# Redesigning a minibinder for an Evtepia phosphoesterase

The target is a phosphoesterase from Evtepia, or possibly one domain of it.

Target sequence: MKRLIASDLHGSARFCRQLLERYQQEGAQQLILLGDLVYSGSYAPQYEYDPHQVIQLLRPLAREILWVEGNCDRGAGALGPAFPMYAGSATVSWEGLSVFLTHGHRYGPHNPPPIGAAQVLLSGHTHIPSWQWVGDLFCANPGSVSLPRGGSPHSCLLYEDGLFRWLTLEGETFHWEVLPPPSKENILSD

Starting binder sequence: MKKLTKKDRKFLEHFKKQAEKLEDLLIEMIENGDFGDKRKVKFFRRHLKFMLKALAKFLERVAKR

This is the structural model for those sequences.
Amino acid sequence: MKRLIASDLHGSARFCRQLLERYQQEGAQQLILLGDLVYSGSYAPQYEYDPHQVIQLLRPLAREILWVEGNCDRGAGALGPAFPMYAGSATVSWEGLSVFLTHGHRYGPHNPPPIGAAQVLLSGHTHIPSWQWVGDLFCANPGSVSLPRGGSPHSCLLYEDGLFRWLTLEGETFHWEVLPPPSKENILSD
Amino acid sequence: MKKLTKKDRKFLEHFKKQAEKLEDLLIEMIENGDFGDKRKVKFFRRHLKFMLKALAKFLERVAKR
Repeated sequence: MKRLIASDLHGSARFCRQLLERYQQEGAQQLILLGDLVYSGSYAPQYEYDPHQVIQLLRPLAREILWVEGNCDRGAGALGPAFPMYAGSATVSWEGLSVFLTHGHRYGPHNPPPIGAAQVLLSGHTHIPSWQWVGDLFCANPGSVSLPRGGSPHSCLLYEDGLFRWLTLEGETFHWEVLPPPSKENILSD
Repeated sequence: MKKLTKKDRKFLEHFKKQAEKLEDLLIEMIENGDFGDKRKVKFFRRHLKFMLKALAKFLERVAKR
């Protein structure tokens, strides 16, 4: 299954449409949103800050979305969301790979979940794409779709079959990481 | 012949690190006689193909400078 991971959209309808174009063009089957989806955007006209419009744009994909709450998403239920938001974090299994999903304001590479809880940590919050090992935990951050920091591009992260690709919204791969299947003894979580 | 840029050397160094992951998997499969694990075989085949394409694009870019 091909999964597109994104974070820190901060209510931009413009960048939401670009994310959805990327989702379609990559043929992704699930959209993973690591939080800060709707609030605390920019009032610059070209940003198109519109939390209600962001929710409406995502509504047709509701069955394909997994959303983890970010620090700026508090109160997003008032927008009448059509898809669930997980409080704090979620642990999922991707074809036997255990993945811990979090926004990054509580857990992250510097404050990881308990050892052995997952093989991969996906987090956002920093608005900077990153890739690093913390012991045996692979930590990946898609960066920000709408408000990149540190000179990084508007970005997202594509995952399929042990390959992570960091993409610009225009579809350029600017980094990748190969994650081999775990050994047989490490597949106990599924 | 033009010298490799810092960006080119970073690409090649990263490519080597990813290739070592595939090499380690292959060695594990040989030592354990584990070519029946369709998951590992599929992983190896797909990612080797991706990495060869990435290398080919890099070489074409360098050759055109």

Every structure here, and every gain, loss or lack of change in binding, is computed rather than measured.

Design 1. The first replacements in the binder are His14→Ser/Gln18→Val/Arg39→Ile. On the first helix, His14 and Gln18 lie against the target's Trp176 and hydrogen bond to the backbone of its strand, while Arg39, on the second helix, reaches target Pro181 and Pro182. After these replacements, the predicted affinity is lower, so the starting sequence remains the baseline. No reliable bound structure emerges. Losing the hydrogen bonds to the strand is a plausible cause, since serine is short and valine's side chain cannot form them.

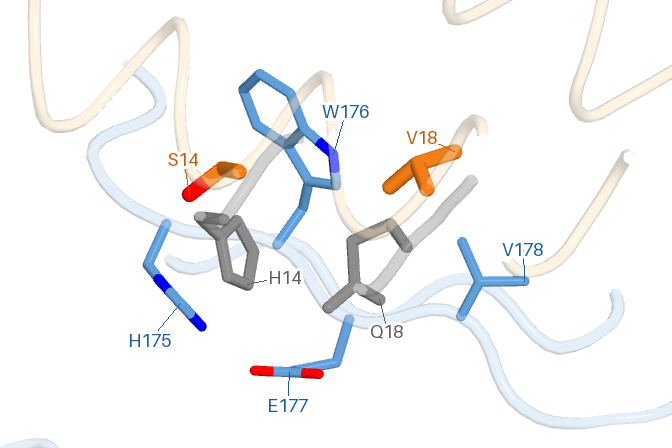
His14→Ser/Gln18→Val, with old side chains in gray, new ones in orange, and target His175, Trp176, Glu177 and Val178 in blue. Here and below, any dashes link polar atoms that lie close in one sampled model; the text follows the consensus of the predictions, so the two can differ.

Design 2. Lys40→Arg/Phe50→His alters the second helix, where Lys40 grazes target Pro181 and Phe50 rests on target Leu163, Arg165 and Trp176. What this pair produces is weaker predicted binding, and the baseline stays. The new contacts are too uncertain to describe, but a smaller, more polar histidine would probably cover that largely nonpolar patch less well than phenylalanine.

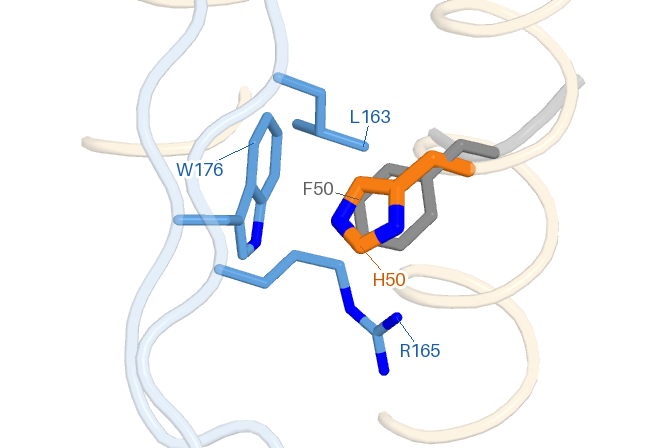
Phe50→His beside target Leu163, Arg165 and Trp176.

Design 3. His14→Lys/Gln18→Tyr/His47→Thr changes the two residues bonded to the target's Trp176 strand, along with second-helix His47, which hydrogen bonds to the backbone of target Asp161. As far as predicted binding goes, the combination is detrimental, and it is dropped. With no dependable structure, the loss cannot be pinned on one replacement, though positions 14 and 18 are suspects shared with design 1.

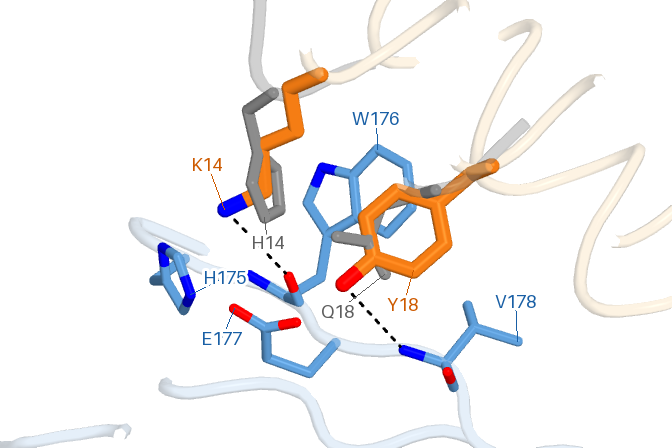
His14→Lys/Gln18→Tyr beside target His175, Trp176, Glu177 and Val178.

Design 4. In Asp34→Glu/Ala54→Met, the old loop aspartate only brushes target Lys184, and the second-helix alanine has no stable target contact. The prediction flags a large affinity gain, making this the new baseline. Met54 reaches target Thr173 and Trp176, while Glu34 stays peripheral and binder Arg39 stops leaning on target Pro181. The likeliest explanation is that methionine's long, flexible, nonpolar side chain fills space alanine leaves empty, although neither replacement is tested alone.

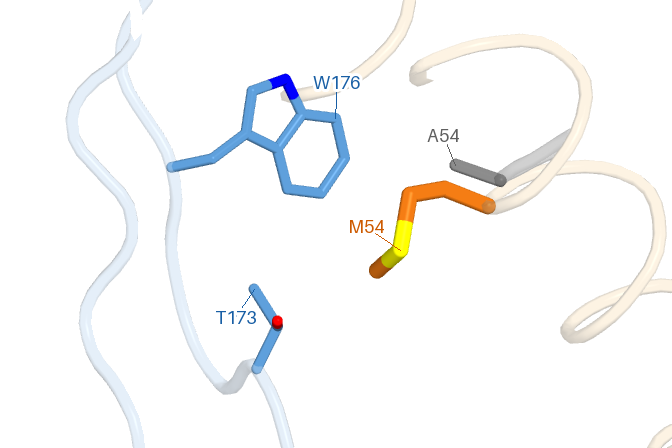
Ala54→Met beside target Thr173 and Trp176.

Design 5. Glu34→Lys/Met51→Trp replaces a loop residue that skims target Lys184 and a second-helix residue in light contact with target Trp176 and Val178. Under these replacements, the computed affinity moves downward, so the baseline holds. Neither new side chain keeps a steady hold on the target. Tryptophan may be too bulky for this spot, and Lys34 may be repelled by the target's lysine.

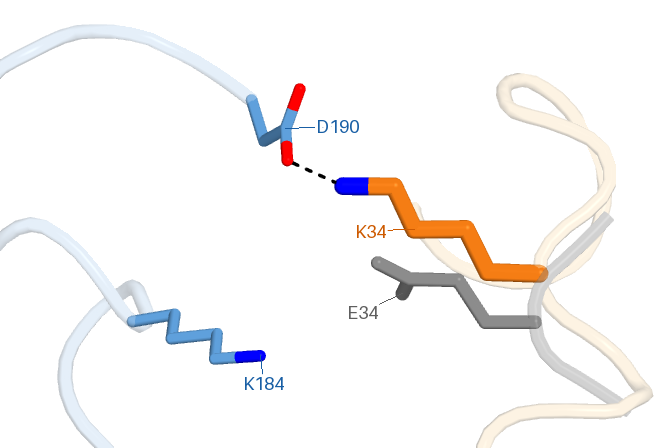
Glu34→Lys with target Lys184 and Asp190.

Design 6. Next comes His47→Thr/Lys64→Ser. In the baseline, His47 bonds to the backbone of target Asp161 and also touches Leu163 and Val178, while Lys64, near the binder's end, has no lasting contact. The verdict is improved predicted binding, and both replacements join the baseline. Thr47 keeps only the Val178 contact, and binder Phe50 gains one with target Thr173. A compact side chain here may let its neighbors settle closer, outweighing the lost hydrogen bond. This also suggests that Thr47 is not the trouble in design 3.

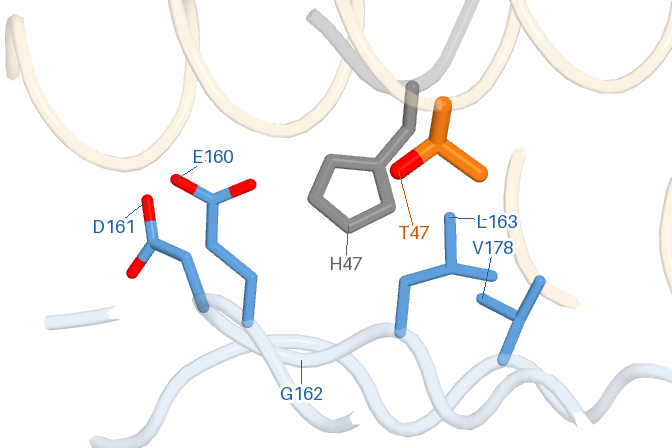
His47→Thr with target Glu160, Asp161, Gly162, Leu163 and Val178.

Design 7. His14→Asn/Asp37→Asn replaces the histidine that lies on target His175 and Trp176, plus a loop aspartate with no regular target partner. After this pair, the predicted affinity is about the same, and neither replacement is kept. Asn14 stops packing against Trp176 but still bonds to its backbone and touches His175. That hydrogen bond, which an amide can readily supply, may matter more than the histidine ring.

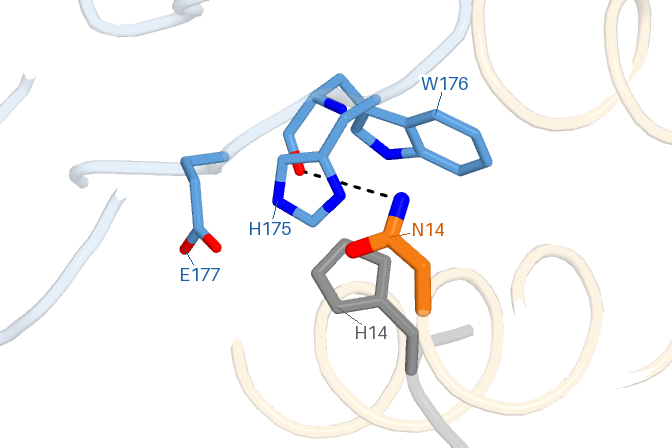
His14→Asn beside target His175, Trp176 and Glu177.

Design 8. Glu13→Ala/Asp24→Asn removes two negative charges from the first helix, neither in steady contact with the target. What this produces is essentially unaltered binding in the prediction, and the baseline stands. The new residues also stay off the interface, which probably explains why the charges count for little.

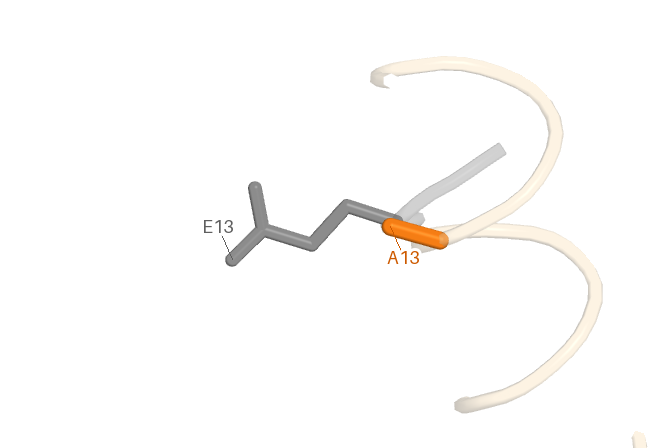
Glu13→Ala, with no target residue near enough to draw.

Design 9. Phe15→Tyr/Leu25→Arg changes two first-helix residues, which sit against target Trp176 and Pro180, respectively. As far as binding the target goes, the pair is predicted to be detrimental, and it is discarded. Tyr15 still meets Trp176, and Arg25 touches target Pro180 and Pro181 while bonding to the Leu179 backbone. However, binder Lys21 loses its hydrogen bond to target Val178, and binder Phe43 comes away from Val178 and Pro180. Accommodating the more polar side chains seems to cost contacts that are worth more.

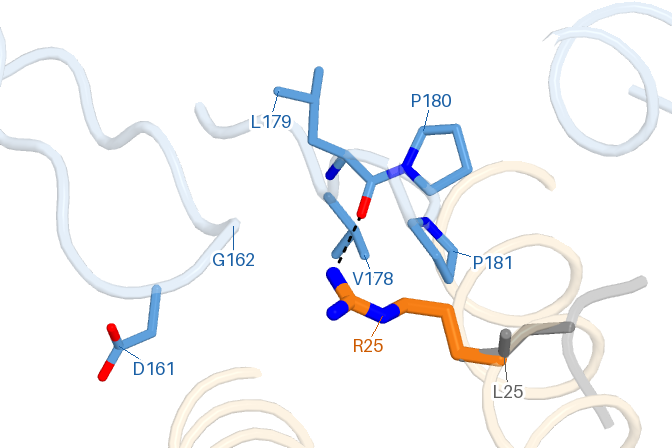
Leu25→Arg with target Asp161, Gly162 and Val178 through Pro181.

Design 10. Of the residues replaced in Ala19→Ser/Leu25→Phe/Arg61→Lys, only Leu25 consistently meets the target, at Pro180. The computed verdict is improved binding, and all three replacements enter the baseline. Phe25 spans target Pro180 and Pro181, and binder Met51 now settles against target Trp176. Aromatic rings pack well on prolines, and this one gets there without the losses seen in design 9. Since Ser19 and Lys61 stay off the interface, Phe25 is the likeliest contributor, though it is not isolated.

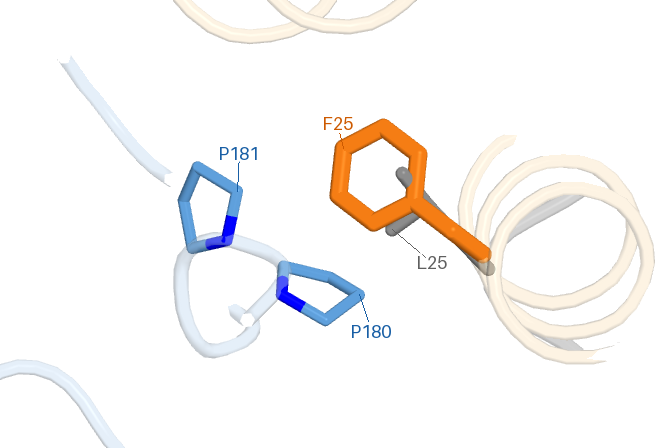
Leu25→Phe beside target Pro180 and Pro181.

Design 11. Asn32→Leu/Met51→Ile replaces a first-helix asparagine that just reaches target Ser183 and the methionine now resting on target Trp176. The prediction flags a loss of affinity, leaving the baseline in place. Leu32 finds no stable partner, Ile51 only grazes target Trp176 and Val178, and binder Phe15 loses its Trp176 contact. Together with design 5, this hints that position 51 suits a flexible, unbranched side chain.

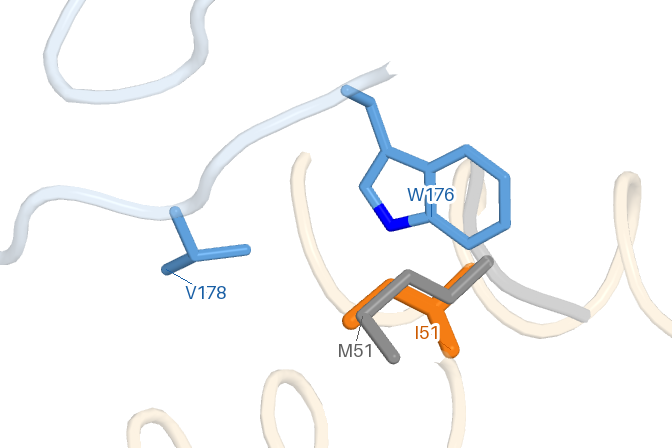
Met51→Ile beside target Trp176 and Val178.

Design 12. His14→Asn/Glu20→Lys revisits the histidine on target His175 and Trp176 and reverses a first-helix charge outside the interface. Under these replacements, the modelled affinity hardly moves, and the baseline is retained. Asn14 again preserves the His175 contact and the bond to the Trp176 backbone, while Lys20 has no steady partner, so the interactions that matter appear intact.

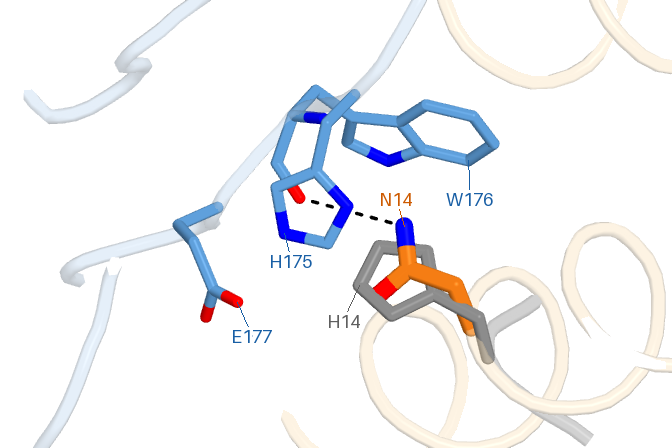
His14→Asn with target His175, Trp176 and Glu177.

Design 13. His14→Asn/Glu20→Lys/Phe35→Leu repeats that pair and also replaces a loop phenylalanine that has no regular target contact. After all three, the expected affinity is about the same as the baseline's, and none is carried forward. Asn14 behaves as before, and neither Lys20 nor Leu35 engages the target, suggesting that binding does not depend on a ring at position 35.

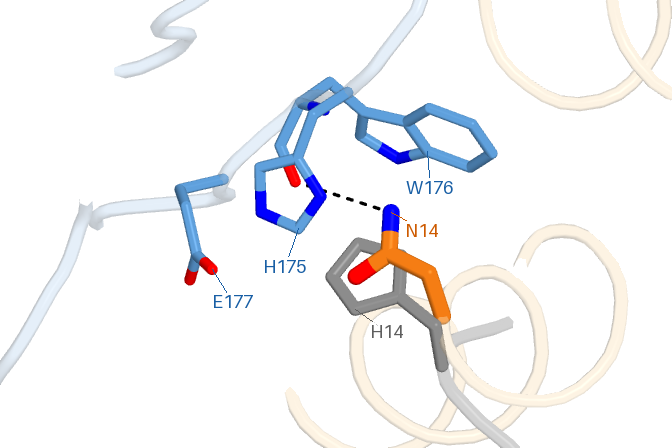
Target His175, Trp176 and Glu177 around the binder's His14→Asn replacement.

Design 14. Met29→Leu/Leu59→Ile exchanges one nonpolar residue on each helix, neither with a lasting target contact. What these swaps produce is practically unaltered predicted binding, so the baseline stays. The new side chains remain off the interface, and such conservative changes presumably leave the helices much as they are.

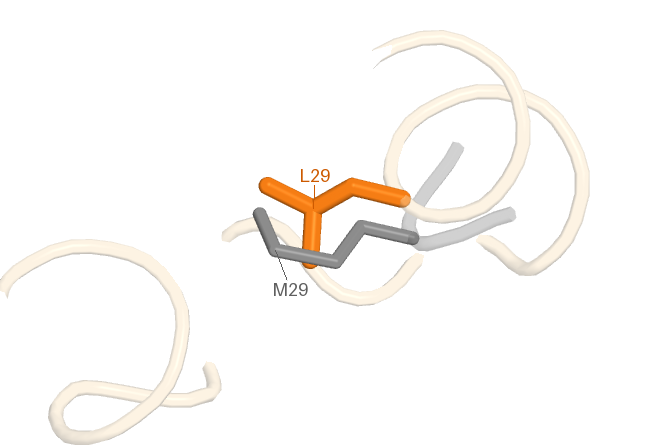
Met29→Leu, with no target residue close enough to show.

Design 15. In Lys21→Arg/Phe50→Tyr, the old lysine forms a salt bridge with target Glu177 and bonds to the Val178 backbone, while the phenylalanine covers target Leu163, Arg165, Thr173 and Trp176. For predicted binding, the pair is strongly detrimental, and it is rejected. Arg21 keeps both polar interactions, but its packing moves from Val178 to target Trp133. Tyr50 and binder Met54 both lose Thr173, and binder Phe11 loses Trp176. Tyrosine's hydroxyl may disturb this snug cluster, which would fit the result with polar histidine in design 2, though Arg21 could share the blame.

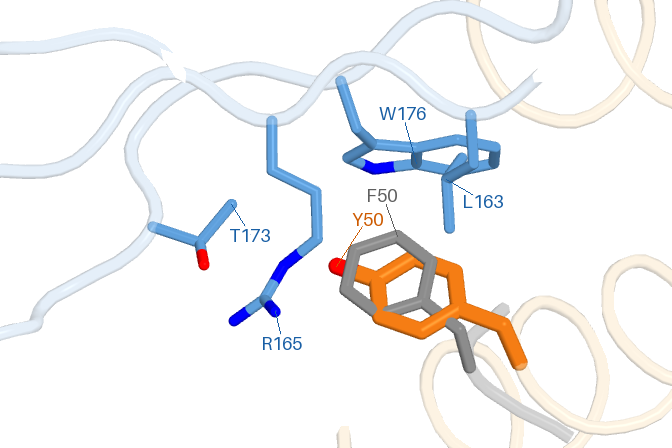
Phe50→Tyr beside target Leu163, Arg165, Thr173 and Trp176.

Design 16. Glu34→Met/Thr47→Arg replaces the loop glutamate, now brushing target Ser183, and the threonine against target Val178. The verdict is sharply reduced predicted binding, and the baseline is unchanged. Met34 has no stable contact, while Arg47 touches target Gly162 and Val178 and restores the bond to the Asp161 backbone. But the binder shifts: its Phe25 loses target Pro180, and its Phe43 loses both Val178 and Pro180. The long arginine probably pushes the binder out of position, consistent with the smaller side chain faring better in design 6.

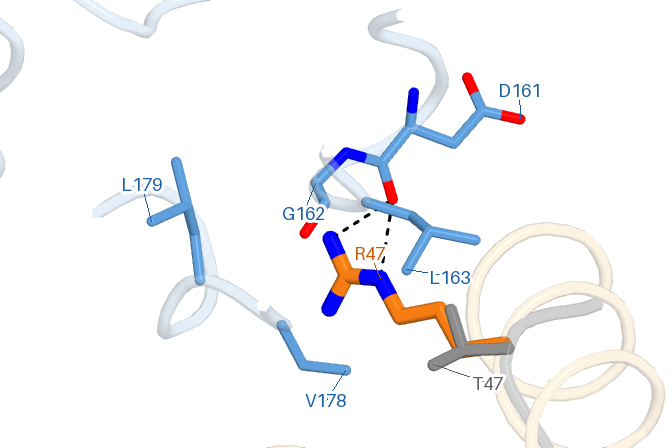
Thr47→Arg with target Asp161, Gly162, Leu163, Val178 and Leu179.

The best overall is design 10, which carries Ala19→Ser/Leu25→Phe/Asp34→Glu/His47→Thr/Ala54→Met/Arg61→Lys/Lys64→Ser. It is predicted to bind far better than the start, with a confidently modelled interface.

Final binder sequence: MKKLTKKDRKFLEHFKKQSEKLEDFLIEMIENGEFGDKRKVKFFRRTLKFMLKMLAKFLEKVASR

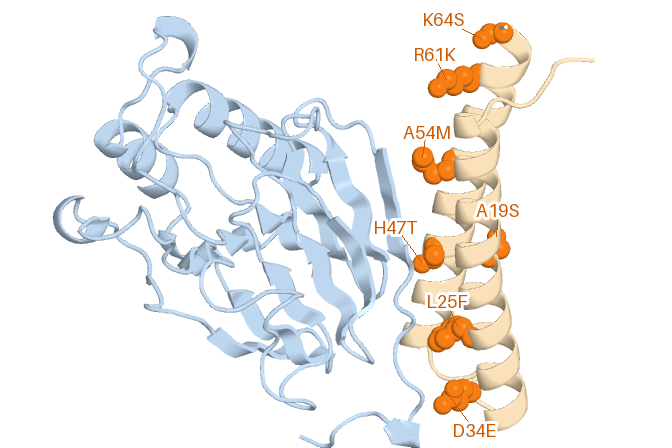
The final complex, with the target in pale blue, the binder in pale orange, and side chains that differ from the start as orange spheres.

For this target, the predictions favor a nonpolar cradle around its Trp176, built from binder Phe11, Phe15, Phe50, Met51 and Met54, and aromatic rings at binder positions 25 and 43 against its Pro180 and Pro181. They also favor side chains that hydrogen bond to the backbone of the Trp176 strand: histidine or asparagine at 14, glutamine at 18 and lysine at 21. Salt bridges join binder Lys21 to target Glu177, and binder Arg46, which is never varied, to target Glu160 and Asp161. Position 47 does best with compact threonine.

The predictions argue against a polar ring at 50, bulky or branched replacements for methionine at 51, and arginine at 25 or 47, although each is tested only alongside other changes. A new hydrogen bond appears to be a poor trade when it loosens the packing on the target's Val178 and neighboring prolines.